Redesigning a nanobody against a bacterial cysteine hydrolase

An arginine stands out from one helix of this bacterial cysteine hydrolase, offering a binder both a charged tip and a long aliphatic stem. Leucines and alanines surround it, and the site continues along a strand bearing a glutamate to a helix bearing a glutamine.

Target sequence: MNITDVAVLVIDMQQDFLSPASPLFVAGGPAMVPNLQRALKAARSANASIIHATRRHRATGIDVDQSRRALFAETGGFLVAGTPGAEELPQLAPTSGDFTVVKTRWSAFFATDLDALLRRLGTHRLILTGVQTPNCIRATANDALSLDYATTVLSDATASQTDEIQLSNLRDLAAMGVEIMTVSQFELSLGL

Starting nanobody (VHH): DVQLVESGGGLVQPGGSLRLSCAASGRISSAYTLGWFRQAPGKEREFVVAISASGFTIDAVSLEGRFTISRDNAKNTVYLQINSLRPEDTAVYYCASLPLISDDVKDQEKYVDYWGQGTLVTVSS

Here is the predicted structure of the unmutated complex.
Amino acid sequence: MNITDVAVLVIDMQQDFLSPASPLFVAGGPAMVPNLQRALKAARSANASIIHATRRHRATGIDVDQSRRALFAETGGFLVAGTPGAEELPQLAPTSGDFTVVKTRWSAFFATDLDALLRRLGTHRLILTGVQTPNCIRATANDALSLDYATTVLSDATASQTDEIQLSNLRDLAAMGVEIMTVSQFELSLGL
Amino acid sequence: DVQLVESGGGLVQPGGSLRLSCAASGRISSAYTLGWFRQAPGKEREFVVAISASGFTIDAVSLEGRFTISRDNAKNTVYLQINSLRPEDTAVYYCASLPLISDDVKDQEKYVDYWGQGTLVTVSS
């Protein structure tokens, strides 16, 4: 694998997705965090680019998905910019040299500068990590494939609400042309 | 509805070599892993070796490096070179297609979406 054209995308590893008290809690998320830390360590060792995609809403909720507007109003908000709920987990927070992209929808590509950034980085292969597999991971992978990126999802550095949901979505992604790897296989592909 | 077609099985003497082929239907995604399982008489089917679309390989520890898998993505075909054949290698060899490779070789069969018909390899004594 040519490491100079690989980028790792860390999607939605934010407090509101990973706290059990949150209405957006992803049950598989906390257990996956150590694997994602391993993947980032490997990516940095190989000088692959790391991009953090986070969902951040205005406090009014004007930019919340239509399907989530009632939940946003009922709960008093989630993923609001400038609040603790919108912050990434400290153990995954951006370091010097990492990039950040802010989105308000499922796909990290939708209405963002992610594609332009990846083109400037010379990226041809995108490695997807984070939460949640059936939602933001799946939507981002679909856009990446449509934009002709070689696309890989790390099966144990992504998470869903259940193992059944995780496997079903990984199968659909593979059927669409996404390569599925574990973090161990990703480490090996980098020569580590 | 045959999605995977094996060929190359046959009778071989101990110490000999054999090359198996498996042609995957274009309906099977090129991102799928292709691999081989085998079932000896009276035994459970066991994982042998697999190769991902990007060329990552994993094999069963007991094979001692005698099995080499390769993949021609343009032909959507996987090959299995078996060297230094032993009587215990006698089995029906099945081509398989999976959306992913598990790190635990004991789990590989549960991920198989498509199976071939099998090709018999007999190692004479």

Every complex described here is a computed model, and every binding outcome is a prediction drawn from such models, not a measurement. Residues are numbered sequentially along each chain, not by an antibody scheme.

At the start, the binder's CDR1 lies against target A174, A175, G177 and V178, and its CDR2 meets target E179, Q185 and L188. CDR3 spans the site from target L167 and R171 to T182 and Q185. Each trial makes substitutions in the parent sequence, meaning the best design so far, and is compared with it.

1. The substitutions are D to T at position 103 and D to W at position 113, both in CDR3. Computed binding goes down sharply. In the parent sequence, binder D113 forms a salt bridge with target R171, while binder D103 hydrogen bonds to target T182 and Q185. The variant cannot be placed reliably on the target, so its contacts are unknown. Tryptophan cannot replace the charge pairing with arginine, but either substitution could be responsible, and neither is kept.

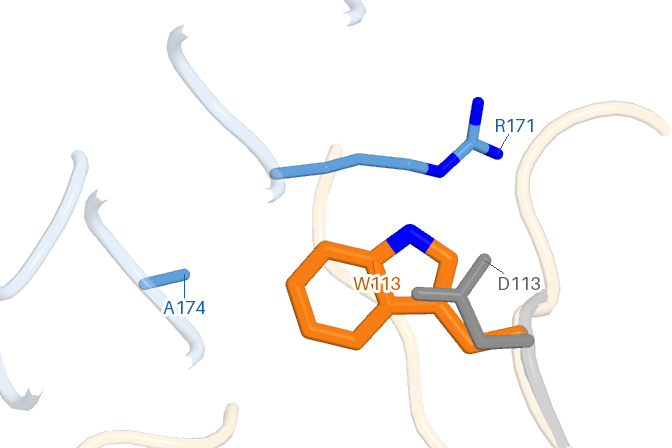
D to W at position 113 is overlaid on the parent's pose, with the old side chain gray, the new one orange, and target R171 and A174 blue. Dashes in these pictures mark polar contacts in a single prediction; the description keeps to bonds found in a majority of the models.

2. A to Y at position 53 in CDR2 comes with P to Q at position 99 in CDR3. The pair scores far below the parent sequence and is dropped. Beforehand, binder A53 only grazes target E179, and binder P99 rests against target R171. Afterwards, the model settles on no dependable arrangement. Tyrosine may be too large, or glutamine may suit the helix poorly, but there are no new contacts to decide the matter.

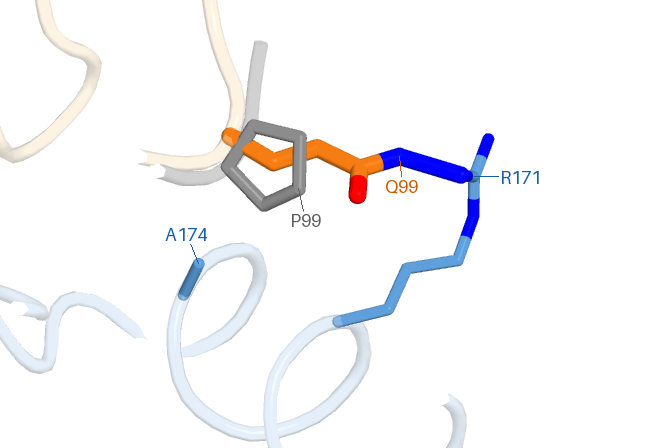
P to Q at position 99 is shown with target R171 and A174.

3. This trial combines S to H at position 52 in CDR2 with D to N at position 103. Computed binding falls steeply, and the parent sequence stays. Binder S52 originally hydrogen bonds to target E179, so both substitutions alter polar contacts. The variant's placement is too uncertain to show what replaces them, and the effect of the bulkier histidine cannot be separated from that of neutralizing the aspartate.

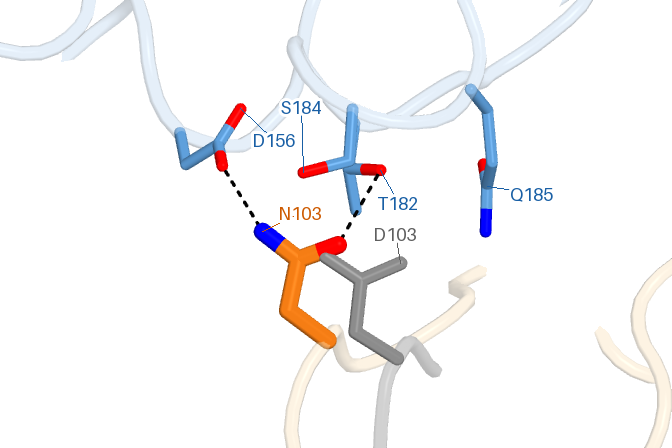
D to N at position 103 is shown with target D156, T182, S184 and Q185.

4. A to P at position 53 is paired with P to F at position 99. Computed binding goes up, and both substitutions enter the parent sequence. Binder P53 packs against target E179, which alanine only brushed. Binder F99 keeps the contact with target R171 and also reaches L167 and L170. An aromatic ring plausibly suits this surface of leucines and arginine stem, although the gain belongs to the pair.

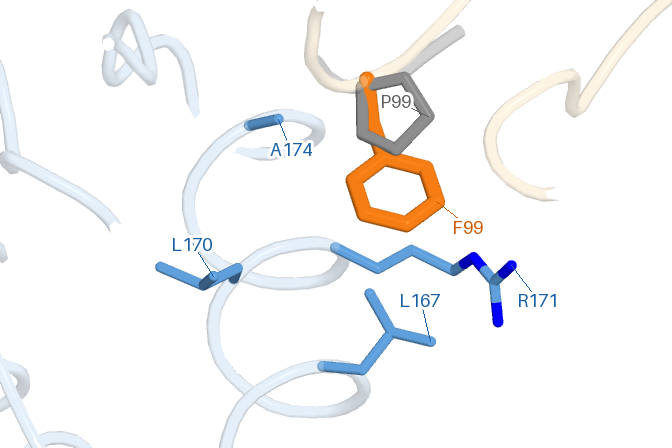
P to F at position 99 is shown with target L167, L170, R171 and A174.

5. Neighbors in CDR3 change together: L to M at position 100 and I to L at position 101. The variant scores above the parent sequence and replaces it. Where binder L100 touches target I180, M100 touches both I180 and S155, perhaps because its flexible, unbranched chain reaches farther. Binder L101 retains the backbone hydrogen bond to target Q185. The visible change is at position 100, but either substitution may contribute.

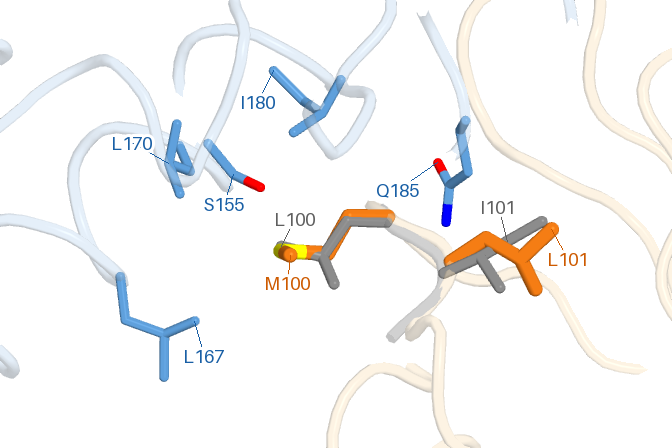
L to M at position 100 and I to L at position 101 are shown with target S155, L167, L170, I180 and Q185.

6. S to F at position 29 in CDR1 accompanies D to N at position 103. Computed binding goes down, so neither is carried forward. Binder S29 hydrogen bonds to the backbone of target A174 and touches A175, whereas F29 finds no lasting contact. Nearby, binder A31 loses target V178, and binder Y32 loses target A174. Binder N103 removes the like-charge pairing with target D156 and holds on to T182, but gives up the bond to Q185. Losses in either loop could explain the decline.

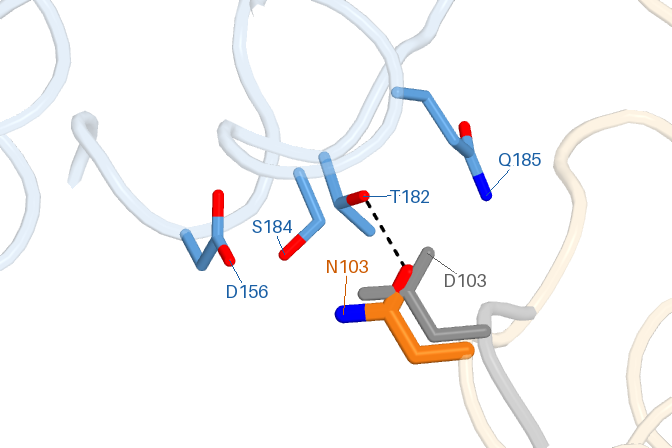
D to N at position 103 appears beside target D156, T182, S184 and Q185.

7. The only substitution is D to K at position 103. It scores below the parent sequence and is discarded. Lysine turns the like-charge pairing with target D156 into a salt bridge, which looks attractive in isolation. However, the aspartate's hydrogen bonds to target T182 and Q185 disappear, as does the backbone bond from binder L101 to Q185. That network appears to be worth more than the new charge pair.

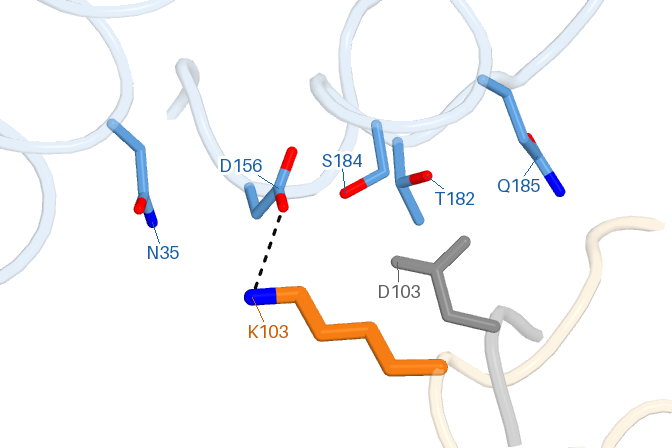
D to K at position 103 is shown with target N35, D156, T182, S184 and Q185.

8. F to D at position 99 is tried with D to T at position 103. The result scores far below the parent sequence, which is retained. No trustworthy complex emerges for the variant. Replacing the ring that covers target L167, L170 and R171 with a small charged group probably costs hydrophobic packing, even with an arginine nearby. The change at position 103 may add to the loss.

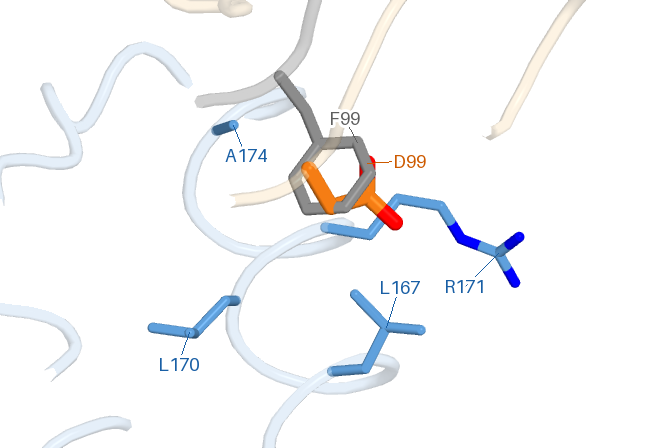
F to D at position 99 is shown with target L167, L170, R171 and A174.

9. In CDR1, the substitution is T to S at position 33. Computed binding rises, and S33 joins the parent sequence. Neither threonine nor serine makes a persistent contact with the target, so the contacts do not explain the gain. Removing a methyl group might affect how the binder's own loops settle, but that is conjecture.

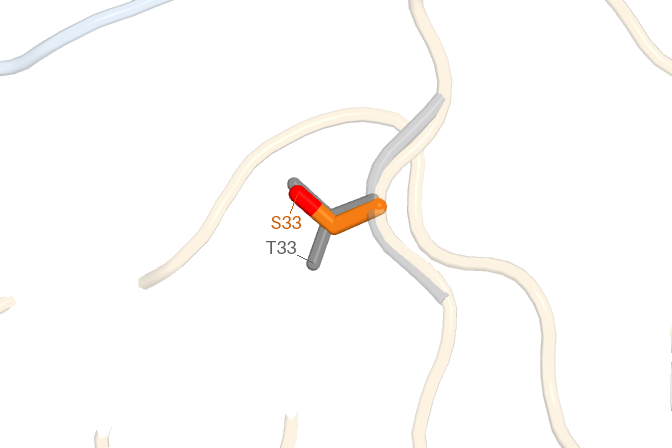
T to S at position 33 is shown, with no target residue near enough to draw.

10. Also in CDR1 comes S to Y at position 29. Computed binding is about unchanged, and the parent sequence keeps its serine. Tyrosine still lies against target A175 but lacks the hydrogen bond to the backbone of A174. That bond therefore seems dispensable, or else the larger side chain makes up for it.

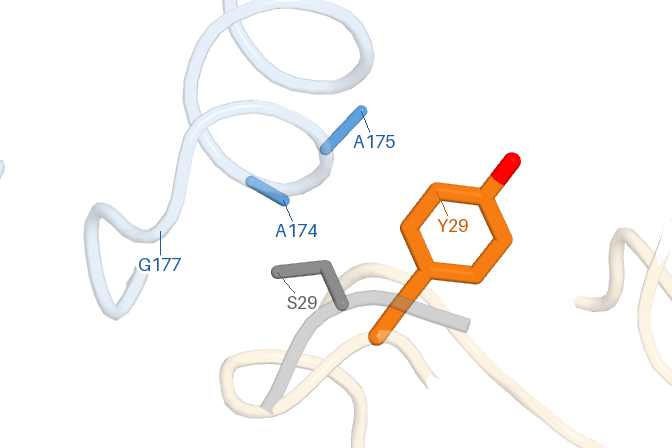
S to Y at position 29 is shown with target A174, A175 and G177.

11. CDR3 receives D to S at position 103 and V to S at position 105. Computed binding drops, and both are set aside. Binder S103 no longer engages target T182 or Q185, possibly because it is too short. Binder position 105 has no stable target contact before or after. The lost hydrogen bonds offer a likely explanation, though an indirect effect from position 105 remains possible.

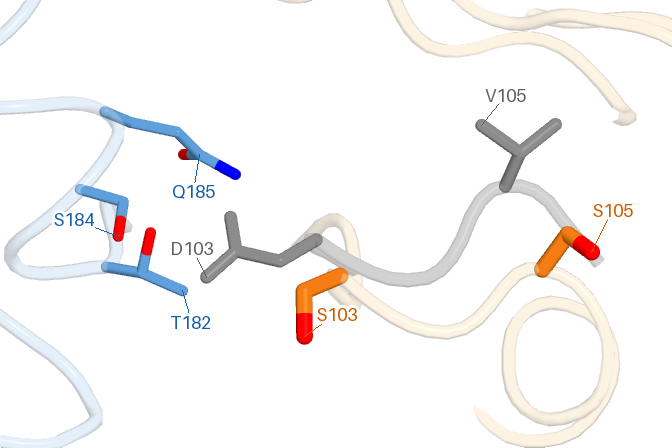
D to S at position 103 and V to S at position 105 are shown with target T182, S184 and Q185.

12. S to Y at position 54 in CDR2 is combined with L to Y at position 101. The variant scores far below the parent sequence and is not kept. Binder Y54 trades the serine's hydrogen bond to target E179 for packing against E179 and M181. Binder Y101 likewise touches target Q185 without the former backbone bond. Binder P53 loses target E179, and binder F56 and D103 lose their links to Q185 while gaining target S189 and S184, respectively. The added bulk seems to shift the interface off its polar anchors.

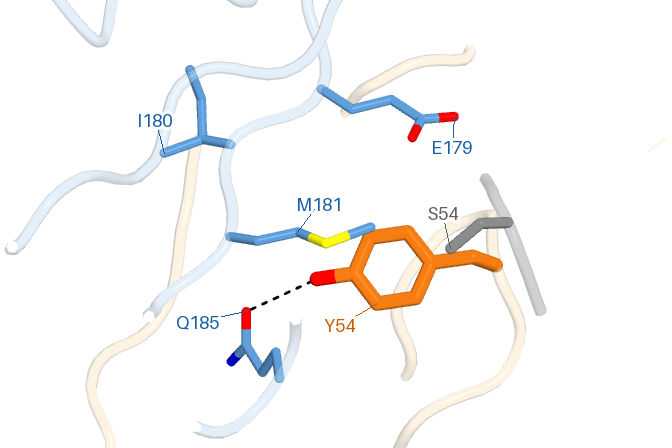
S to Y at position 54 is shown with target E179, I180, M181 and Q185.

13. This trial makes one substitution, S to W at position 52. Computed binding goes down by a wide margin, leaving the parent sequence in place. By now binder S52 only skims target E179. Tryptophan contacts target E179, M181 and Q185 and hydrogen bonds to the backbone of I180. Yet binder F56 loses target Q185, and binder M100 loses target S155. The large ring probably makes its contacts by displacing its neighbors, which is why a substitution should be judged across the whole interface.

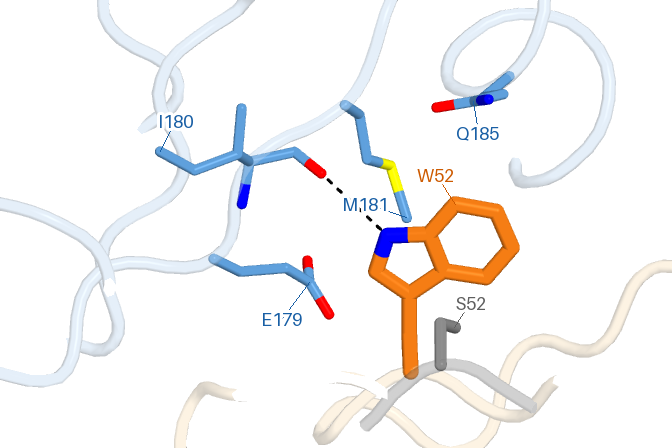
S to W at position 52 is shown with target E179, I180, M181 and Q185.

14. F to Q at position 99 is tested alone. It scores far below the parent sequence, so phenylalanine stays. Binder Q99 still rests against target R171 and adds a hydrogen bond to its backbone, but no longer reaches L167 or L170. With nothing else substituted, this is good evidence that covering those leucines matters more in the model than an extra polar bond.

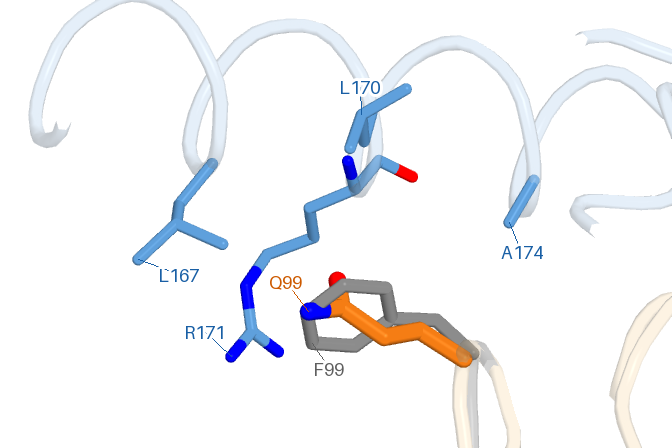
F to Q at position 99 is shown with target L167, L170, R171 and A174.

15. S to I at position 54 comes with L to F at position 101. Computed binding falls sharply, and the parent sequence is unchanged. Binder I54 touches target M181 but has no hydroxyl to offer E179, which binder P53 also loses. Binder F101 keeps the backbone bond to target Q185 and packs against it, while binder D103 exchanges its bond to Q185 for one to target S184. These losses at E179 and Q185 echo trial 12 and may be the cause, though neither trial separates position 54 from 101.

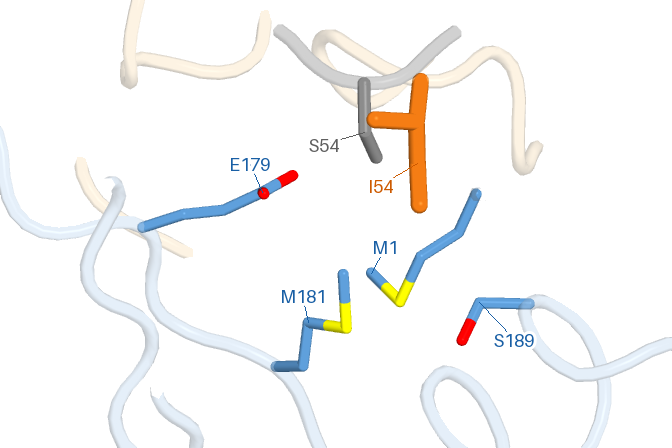
S to I at position 54 is shown with target M1, E179, M181 and S189.

The best design is the one from trial 9. It carries T to S at position 33, A to P at position 53, P to F at position 99, L to M at position 100 and I to L at position 101. Its computed binding is far above that of the starting nanobody, and its interface is predicted with confidence.

Final sequence: DVQLVESGGGLVQPGGSLRLSCAASGRISSAYSLGWFRQAPGKEREFVVAISPSGFTIDAVSLEGRFTISRDNAKNTVYLQINSLRPEDTAVYYCASLFMLSDDVKDQEKYVDYWGQGTLVTVSS

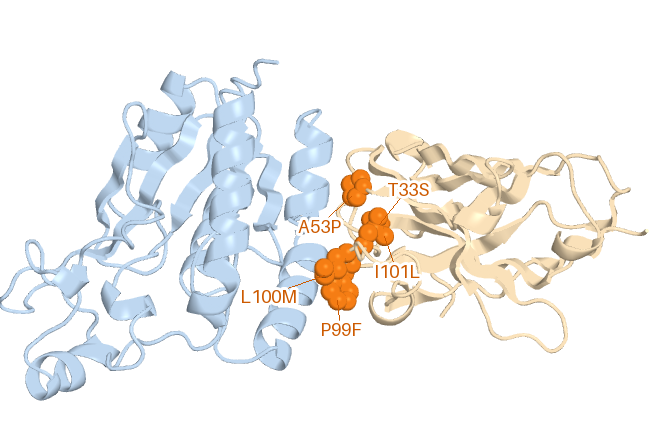
The whole final complex is shown with the target pale blue, the binder pale orange and the side chains that differ from the start as orange spheres.

Against this target, the predictions favor hydrophobic coverage held in place by polar anchors. Binder position 99 does best with a large nonpolar ring over target L167, L170 and R171, alongside binder Y111 and the salt bridge from binder D113 to R171. Proline at 53, methionine at 100 and leucine at 101 are favored as members of pairs, and serine at 33 helps without a steady target contact. The preferred anchors are a small hydroxyl at position 54 for target E179, the backbone of 101 for target Q185, and aspartate at 103 for target T182 and Q185, despite the nearby D156. Position 29 accepts serine or tyrosine about equally.

The predictions disfavor polar replacements for binder F99, tryptophan at 52, and larger side chains introduced together at 54 and 101. They also argue against pursuing a salt bridge with target D156 at the expense of the hydrogen bonds around it.